The target is a bacterial protein annotated as a predicted endonuclease of the GIY-YIG superfamily: MYCRCFYVYMLTNKTNSVIYTGVTNNLVRRVFEHKRKWTKGFTEKYNVDKLVYYEVFDHIEMAIRREKQIKGYTRNKKEDLINAVNPVKEELYHNGHITKLPSQNKDTNPSLRGPSRGLSL

The starting design was a 67-residue minibinder: MSAEDMSFDELMRAFYRAARESGSHVHLDYLPRDPDDQAEILSNVYYYMTDPDIKRAIRRYIRRLRQ

Structure prediction before any mutation:
Amino acid sequence: MYCRCFYVYMLTNKTNSVIYTGVTNNLVRRVFEHKRKWTKGFTEKYNVDKLVYYEVFDHIEMAIRREKQIKGYTRNKKEDLINAVNPVKEELYHNGHITKLPSQNKDTNPSLRGPSRGLSL
Amino acid sequence: MSAEDMSFDELMRAFYRAARESGSHVHLDYLPRDPDDQAEILSNVYYYMTDPDIKRAIRRYIRRLRQ
Repeated sequence: MYCRCFYVYMLTNKTNSVIYTGVTNNLVRRVFEHKRKWTKGFTEKYNVDKLVYYEVFDHIEMAIRREKQIKGYTRNKKEDLINAVNPVKEELYHNGHITKLPSQNKDTNPSLRGPSRGLSL
Repeated sequence: MSAEDMSFDELMRAFYRAARESGSHVHLDYLPRDPDDQAEILSNVYYYMTDPDIKRAIRRYIRRLRQ
């Protein structure tokens, strides 16, 4: 499966109070790993395993650039992204299947910011 | 040996280290084995990396794939 191979995704906890952002090339497998707590760390410790949002990219460097951009957003801006496509913040992962969201290939989206100062250093 | 003779796996590990240092939570479940796909992902990694030795090693690796 090589078409649209990279995902920026957001997980939250049961109460939607904590947001985790990551990048993967296998969203189904990655969410399964978070839910099974196979990855030690923040999401495992705080039960952050509900998939509520994702974006699709053709290029890994653009996905990572978007991840960094999202991590710099305020809580309200992250909520705006989620609310546009999943306002009730329901689980998108079901038995090895991911609920389709409206197409959001961000590789050519003019709203993406250019390289940050951190990327140049 | 030198960074110029790095394998595909070593180049991808250098990418992961750089991404982690910038705060990324990138996790790739699989990596390509086909030379054309390896060249494609490495050309994208090239634009992400800033270390000139690693960038040179990426170019050298891609050139070897083209024979």

The site combined a target strand, Tyr20 to Thr24, with a helix carrying Ile60, Ile64, Glu67 and Lys71. The binder laid a loop, Gly23 to Tyr30, along the strand, while its helices brought Phe15, Asn44 and Tyr48 against the target helix. All structures and binding outcomes here were computed rather than measured.

## Variant 1: Leu28His

Editing the binder loop with Leu28His made predicted binding far weaker. Leucine had rested against target Phe6 and Asn25, and with histidine the binder could not be placed reliably. The surface beside Phe6 probably prefers a nonpolar partner.

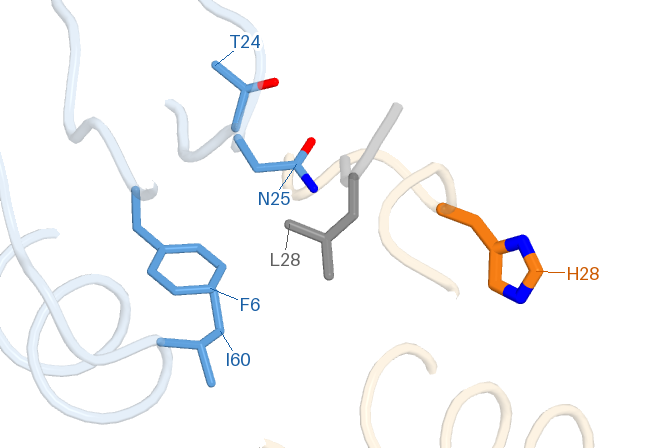
Leu28His laid onto the earlier pose, with the old side chain gray, the new one orange, and target Phe6, Thr24, Asn25 and Ile60 blue. Dashes in these pictures mark polar contacts in a single prediction; the text goes by what most predictions agree on, which may be fewer bonds.

## Variant 2: Ser24Thr

Ser24Thr ranked far lower than the start. The serine had hydrogen-bonded to target Glu67. Threonine keeps the hydroxyl, yet no convincing complex emerged, suggesting that its extra methyl crowded the site or strained the loop.

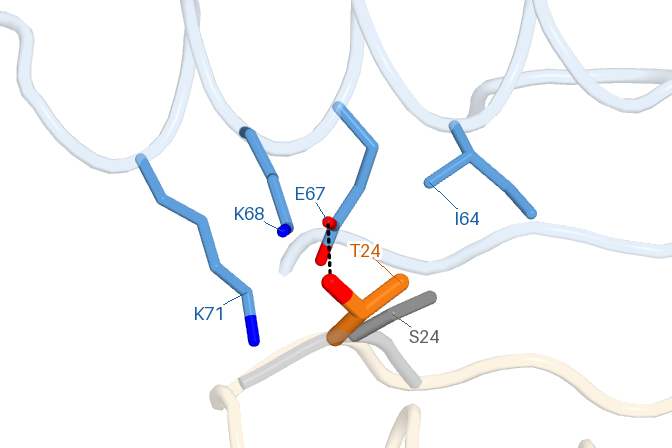
Ser24Thr with target Ile64, Glu67, Lys68 and Lys71.

## Variant 3: His27Ile

His27Ile came out far behind in the prediction. The histidine's backbone had hydrogen-bonded to target Val23 and Thr24, and the residue lay against target Arg30. Isoleucine offers the same backbone groups but left the placement uncertain, so the side chain seems to matter too.

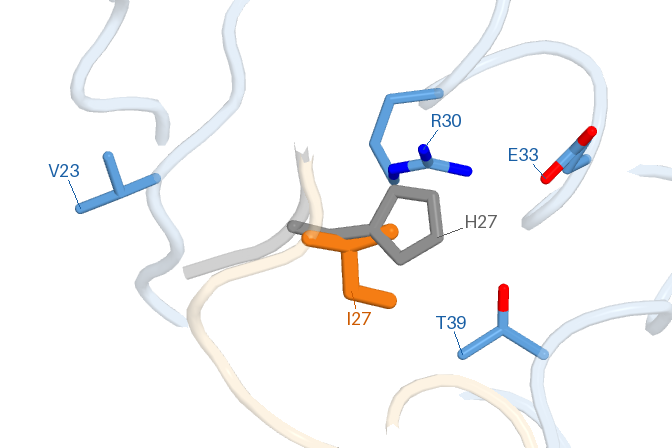
His27Ile with target Val23, Arg30, Glu33 and Thr39.

## Variant 4: His27Phe + Leu28Gln

With His27Phe + Leu28Gln, predicted affinity was far lower. A nonpolar ring replaced the histidine beside target Arg30, and a polar amide replaced the leucine on target Phe6. There was no trustworthy pose, and either edit could have been responsible.

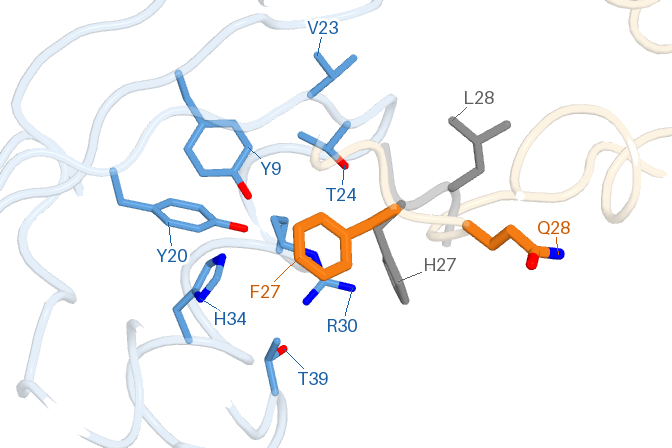
His27Phe + Leu28Gln among target residues including Tyr20, Val23, Thr24 and Arg30.

## Variant 5: Phe15His

Phe15His, in the binder's first helix, was predicted to bind far worse. Phenylalanine had covered target Ile60 and Ile64. Histidine gave no dependable arrangement, plausibly because its smaller, polar ring is a poor match for two oily side chains.

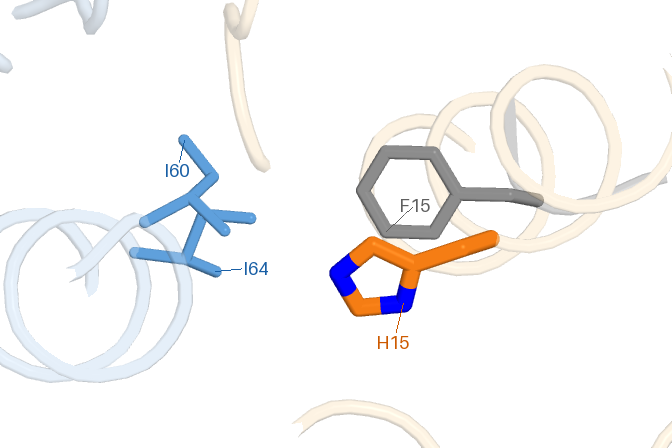
Phe15His with target Ile60 and Ile64.

## Variant 6: Asn44Lys

Asn44Lys, in the second helix, ranked about the same and was not kept. Asparagine had hydrogen-bonded to target His59 and touched Glu61, whereas lysine leaned on target Phe6. Binder Leu28 gained contact with target Ile60, while binder His25 and Tyr30 lost backbone hydrogen bonds. Gains and losses may have cancelled.

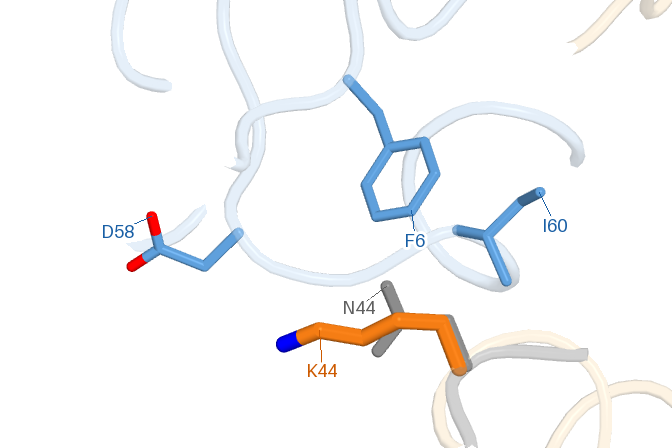
Asn44Lys with target Phe6, Asp58 and Ile60, the old binder laid onto the new pose.

## Variant 7: Phe15His + Asn44Ala

Phe15His + Asn44Ala fell far behind in the prediction. Alanine removed the amide that had met target His59, and the binder found no clear placement. Since Phe15His alone had a similar effect, this says little about alanine.

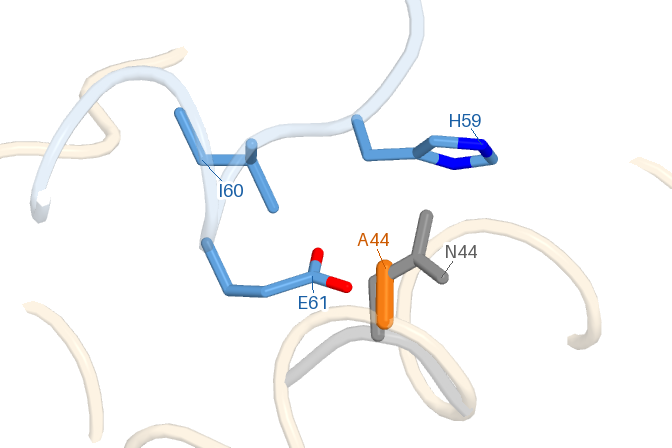
Asn44Ala laid onto the earlier pose, with target His59, Ile60 and Glu61.

## Variant 8: Leu28Phe + Asp37Glu

Predicted binding was weaker with Leu28Phe + Asp37Glu. Phenylalanine kept leucine's partners and added target Thr24 and Ile60, while the longer glutamate, in the second helix, settled against target Tyr2. However, binder His25 lost its backbone pairing with target Val23, and binder Asp29 moved from target Asn26 to Arg30. The bigger ring may have displaced the loop, though the edits were not separated.

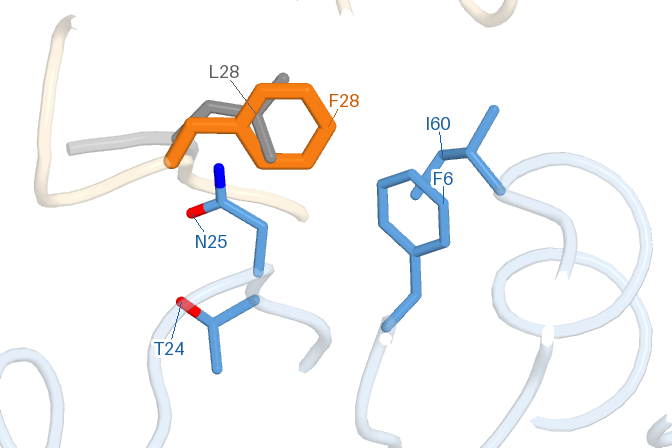
Leu28Phe with target Phe6, Thr24, Asn25 and Ile60.

## Variant 9: His25Asn + Tyr30Phe

His25Asn + Tyr30Phe was predicted to bind far better and became the working design. The smaller asparagine kept histidine's contact with target Tyr20 and its hydrogen bonds to Thr21 and Glu67, but dropped those to Val23 and Lys71. Binder Tyr30 had hydrogen-bonded to target Asn25; phenylalanine, lacking the hydroxyl, had no lasting target contact.

Elsewhere, salt bridges appeared from binder Asp29 to target Arg30 and from binder Glu40 to target Arg4. Binder Asn44 exchanged its bond to target His59 for contact with Phe6, and binder Phe15 left target Ile60. The edits may have let the binder settle into better charge pairing, but neither can be credited alone.

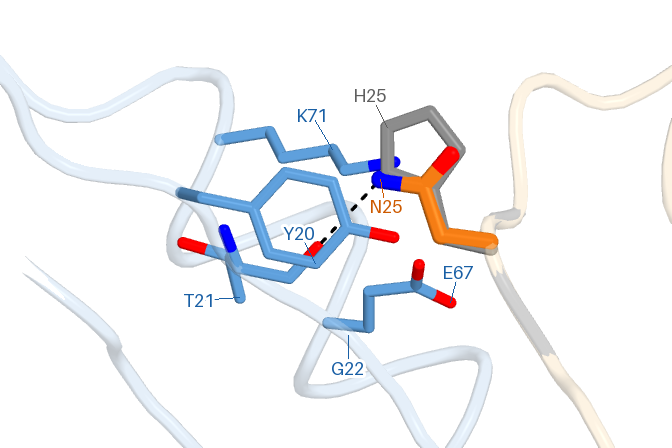
His25Asn with target Tyr20, Thr21, Gly22, Glu67 and Lys71.

## Variant 10: Asn44Ile + Tyr48Asn

Asn44Ile + Tyr48Asn ranked far lower than the new working design. Isoleucine still touched target Ile60 but lost asparagine's hydrogen bond to that residue's backbone and its contact with Phe6. Binder Tyr48 had covered target Glu61 and Ile64, whereas the short asparagine only grazed Glu61. The pose shifted and binder Phe15 also left Ile64, so uncovering this hydrophobic patch is a likely cause.

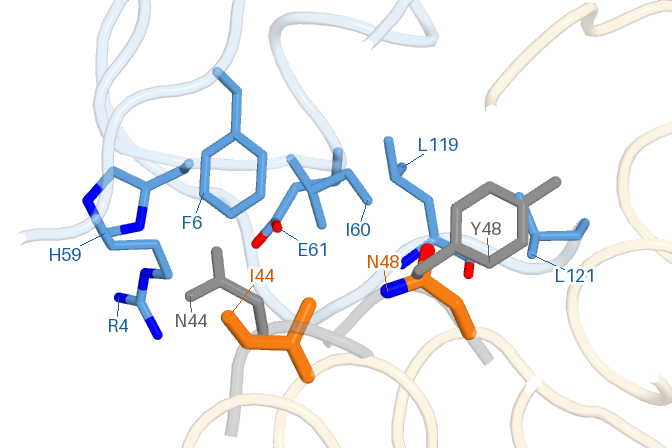
Asn44Ile + Tyr48Asn among target residues including Phe6, His59, Ile60 and Glu61.

## Variant 11: Gly23Ile

Gly23Ile, at the start of the loop, gave far lower predicted affinity. Its backbone hydrogen bond to target Lys71 survived, but binder Asp29 lost its bridge to target Arg30, and binder Tyr47 came off target Leu119. Glycine may allow a turn that other residues resist, with effects felt across the interface.

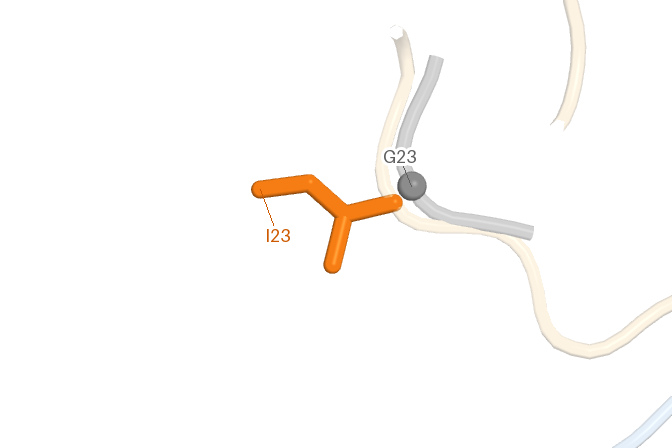
Gly23Ile, with no target residue near enough to draw.

## Variant 12: Ser22Glu

Ser22Glu came out ahead in the prediction and joined the working design. At the end of the first helix, serine had scarcely reached target Lys68. The longer, negatively charged glutamate formed a salt bridge with it, which probably explains the gain.

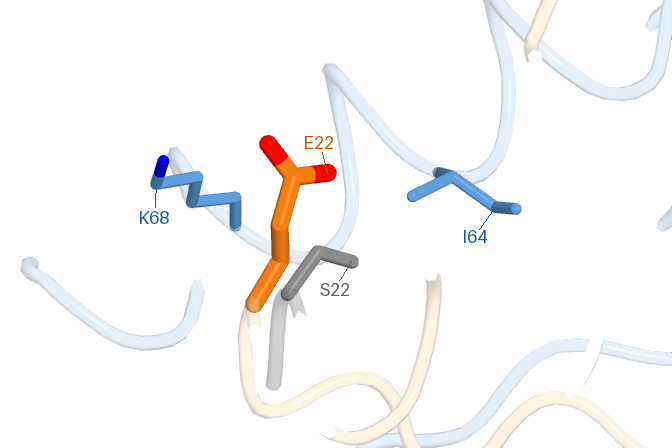
Ser22Glu with target Ile64 and Lys68.

## Variant 13: His27Ile

On the updated working design, His27Ile was predicted to bind far worse. Histidine had still held target Val23, Thr24 and Arg30, and replacing it again left no reliable complex. The edits gathered since variant 3 did not compensate.

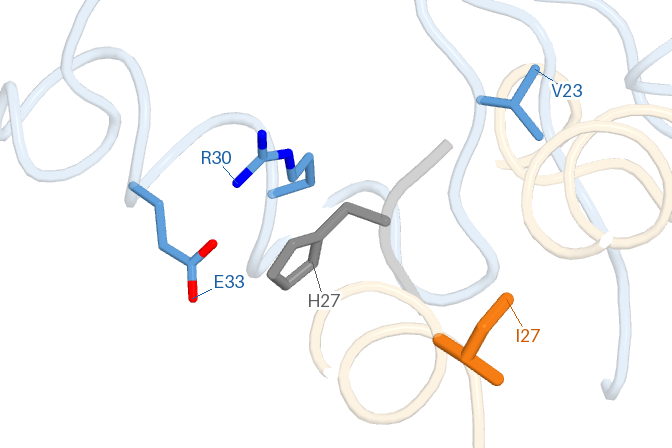
His27Ile laid onto the earlier pose, with target Val23, Arg30 and Glu33.

## Variant 14: Tyr48Ile + Ile62Glu

Tyr48Ile + Ile62Glu made predicted binding much weaker. Isoleucine at binder position 48 touched target Glu61 but no longer Ile64. In the third helix, Ile62 had rested on target Leu121, a contact glutamate did not hold. Binder Asn44 also moved from target Phe6 and Ile60 back to His59. Lost hydrophobic contact at either edited position could account for the drop.

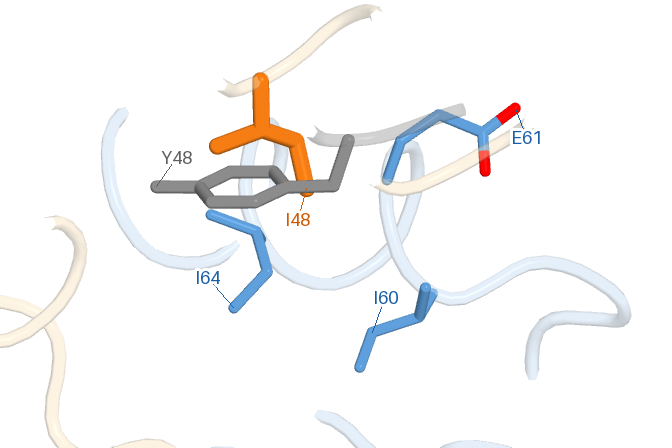
Tyr48Ile with target Ile60, Glu61 and Ile64.

## Variant 15: Glu40Asp

Glu40Asp left predicted affinity essentially unchanged and was not adopted. Both acids reached from the second helix to form a salt bridge with target Arg4, suggesting that charge mattered more than length here.

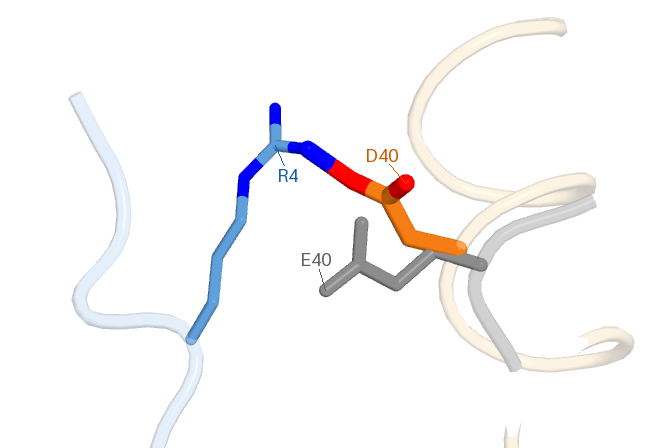
Glu40Asp with target Arg4.

## Variant 16: Ile41Leu

Ile41Leu ranked about level with the working design and was not carried forward. Isoleucine, in the second helix, had only brushed target Asn25, while leucine met target Phe6. Binder Phe15 and Phe30 also gained contacts, and binder Asp29 lost its contact with target Asn26. The added packing brought no clear predicted benefit.

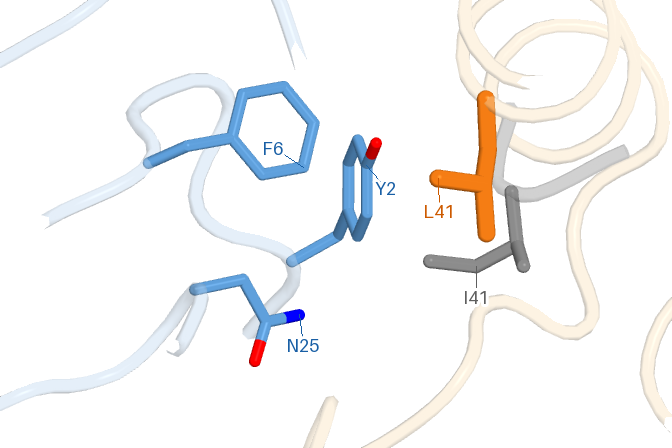
Ile41Leu with target Tyr2, Phe6 and Asn25.

## Variant 17: Gly23Lys

Gly23Lys came out far behind in the prediction. Glycine's backbone had bonded to target Lys71, and with lysine the pose became uncertain. Charge repulsion is possible, but neutral isoleucine also ranked far lower, so a need for glycine's flexibility better fits both results.

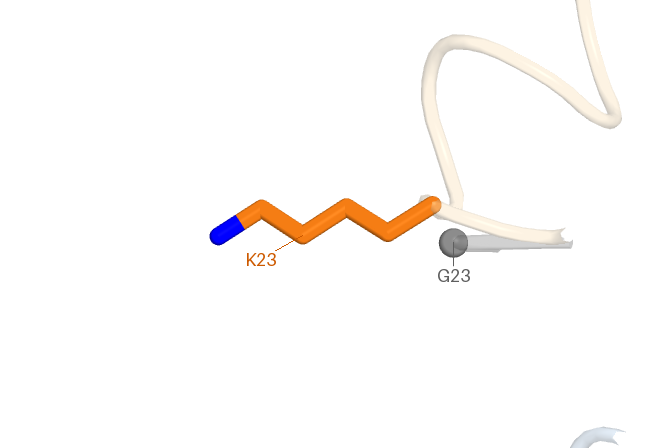
Gly23Lys, with no target residue close enough to show.

## What this target wants

The best design carried Ser22Glu + His25Asn + Tyr30Phe and was predicted to bind far better than the start: MSAEDMSFDELMRAFYRAAREEGSNVHLDFLPRDPDDQAEILSNVYYYMTDPDIKRAIRRYIRRLRQ

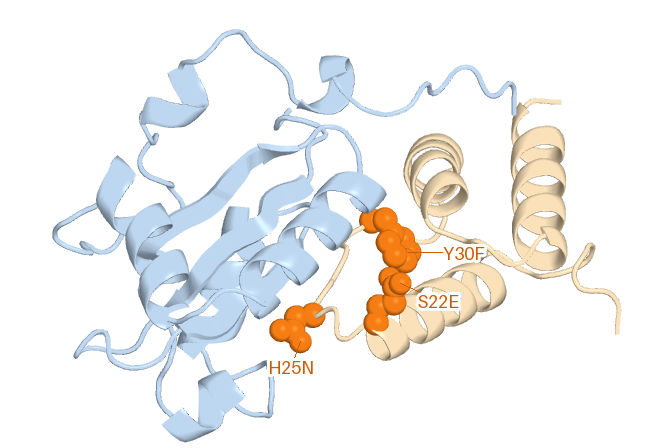
The final complex, with the target pale blue, the binder pale orange and the changed side chains as orange spheres.

The predictions favor a binder loop that hydrogen-bonds along the target strand and to nearby Glu67 and Lys71. That loop did best with flexible Gly23, small Ser24, His27 against target Arg30, and nonpolar Leu28 against target Phe6. Binder Asn25 and Phe30 were favored as a pair.

Around the loop, the predictions favor large aromatics at binder positions 15 and 48 covering target Ile64, and an acid at 22 reaching target Lys68. Either acid served at 40, opposite target Arg4, while 41 tolerated leucine and 44 lysine. A nonpolar residue at 62 may help against target Leu121, though this was never isolated.

The edits to avoid are added bulk at binder positions 23 or 24, replacement of His27, and polar side chains at 15 or 28. Extra contacts alone did not ensure stronger predicted binding.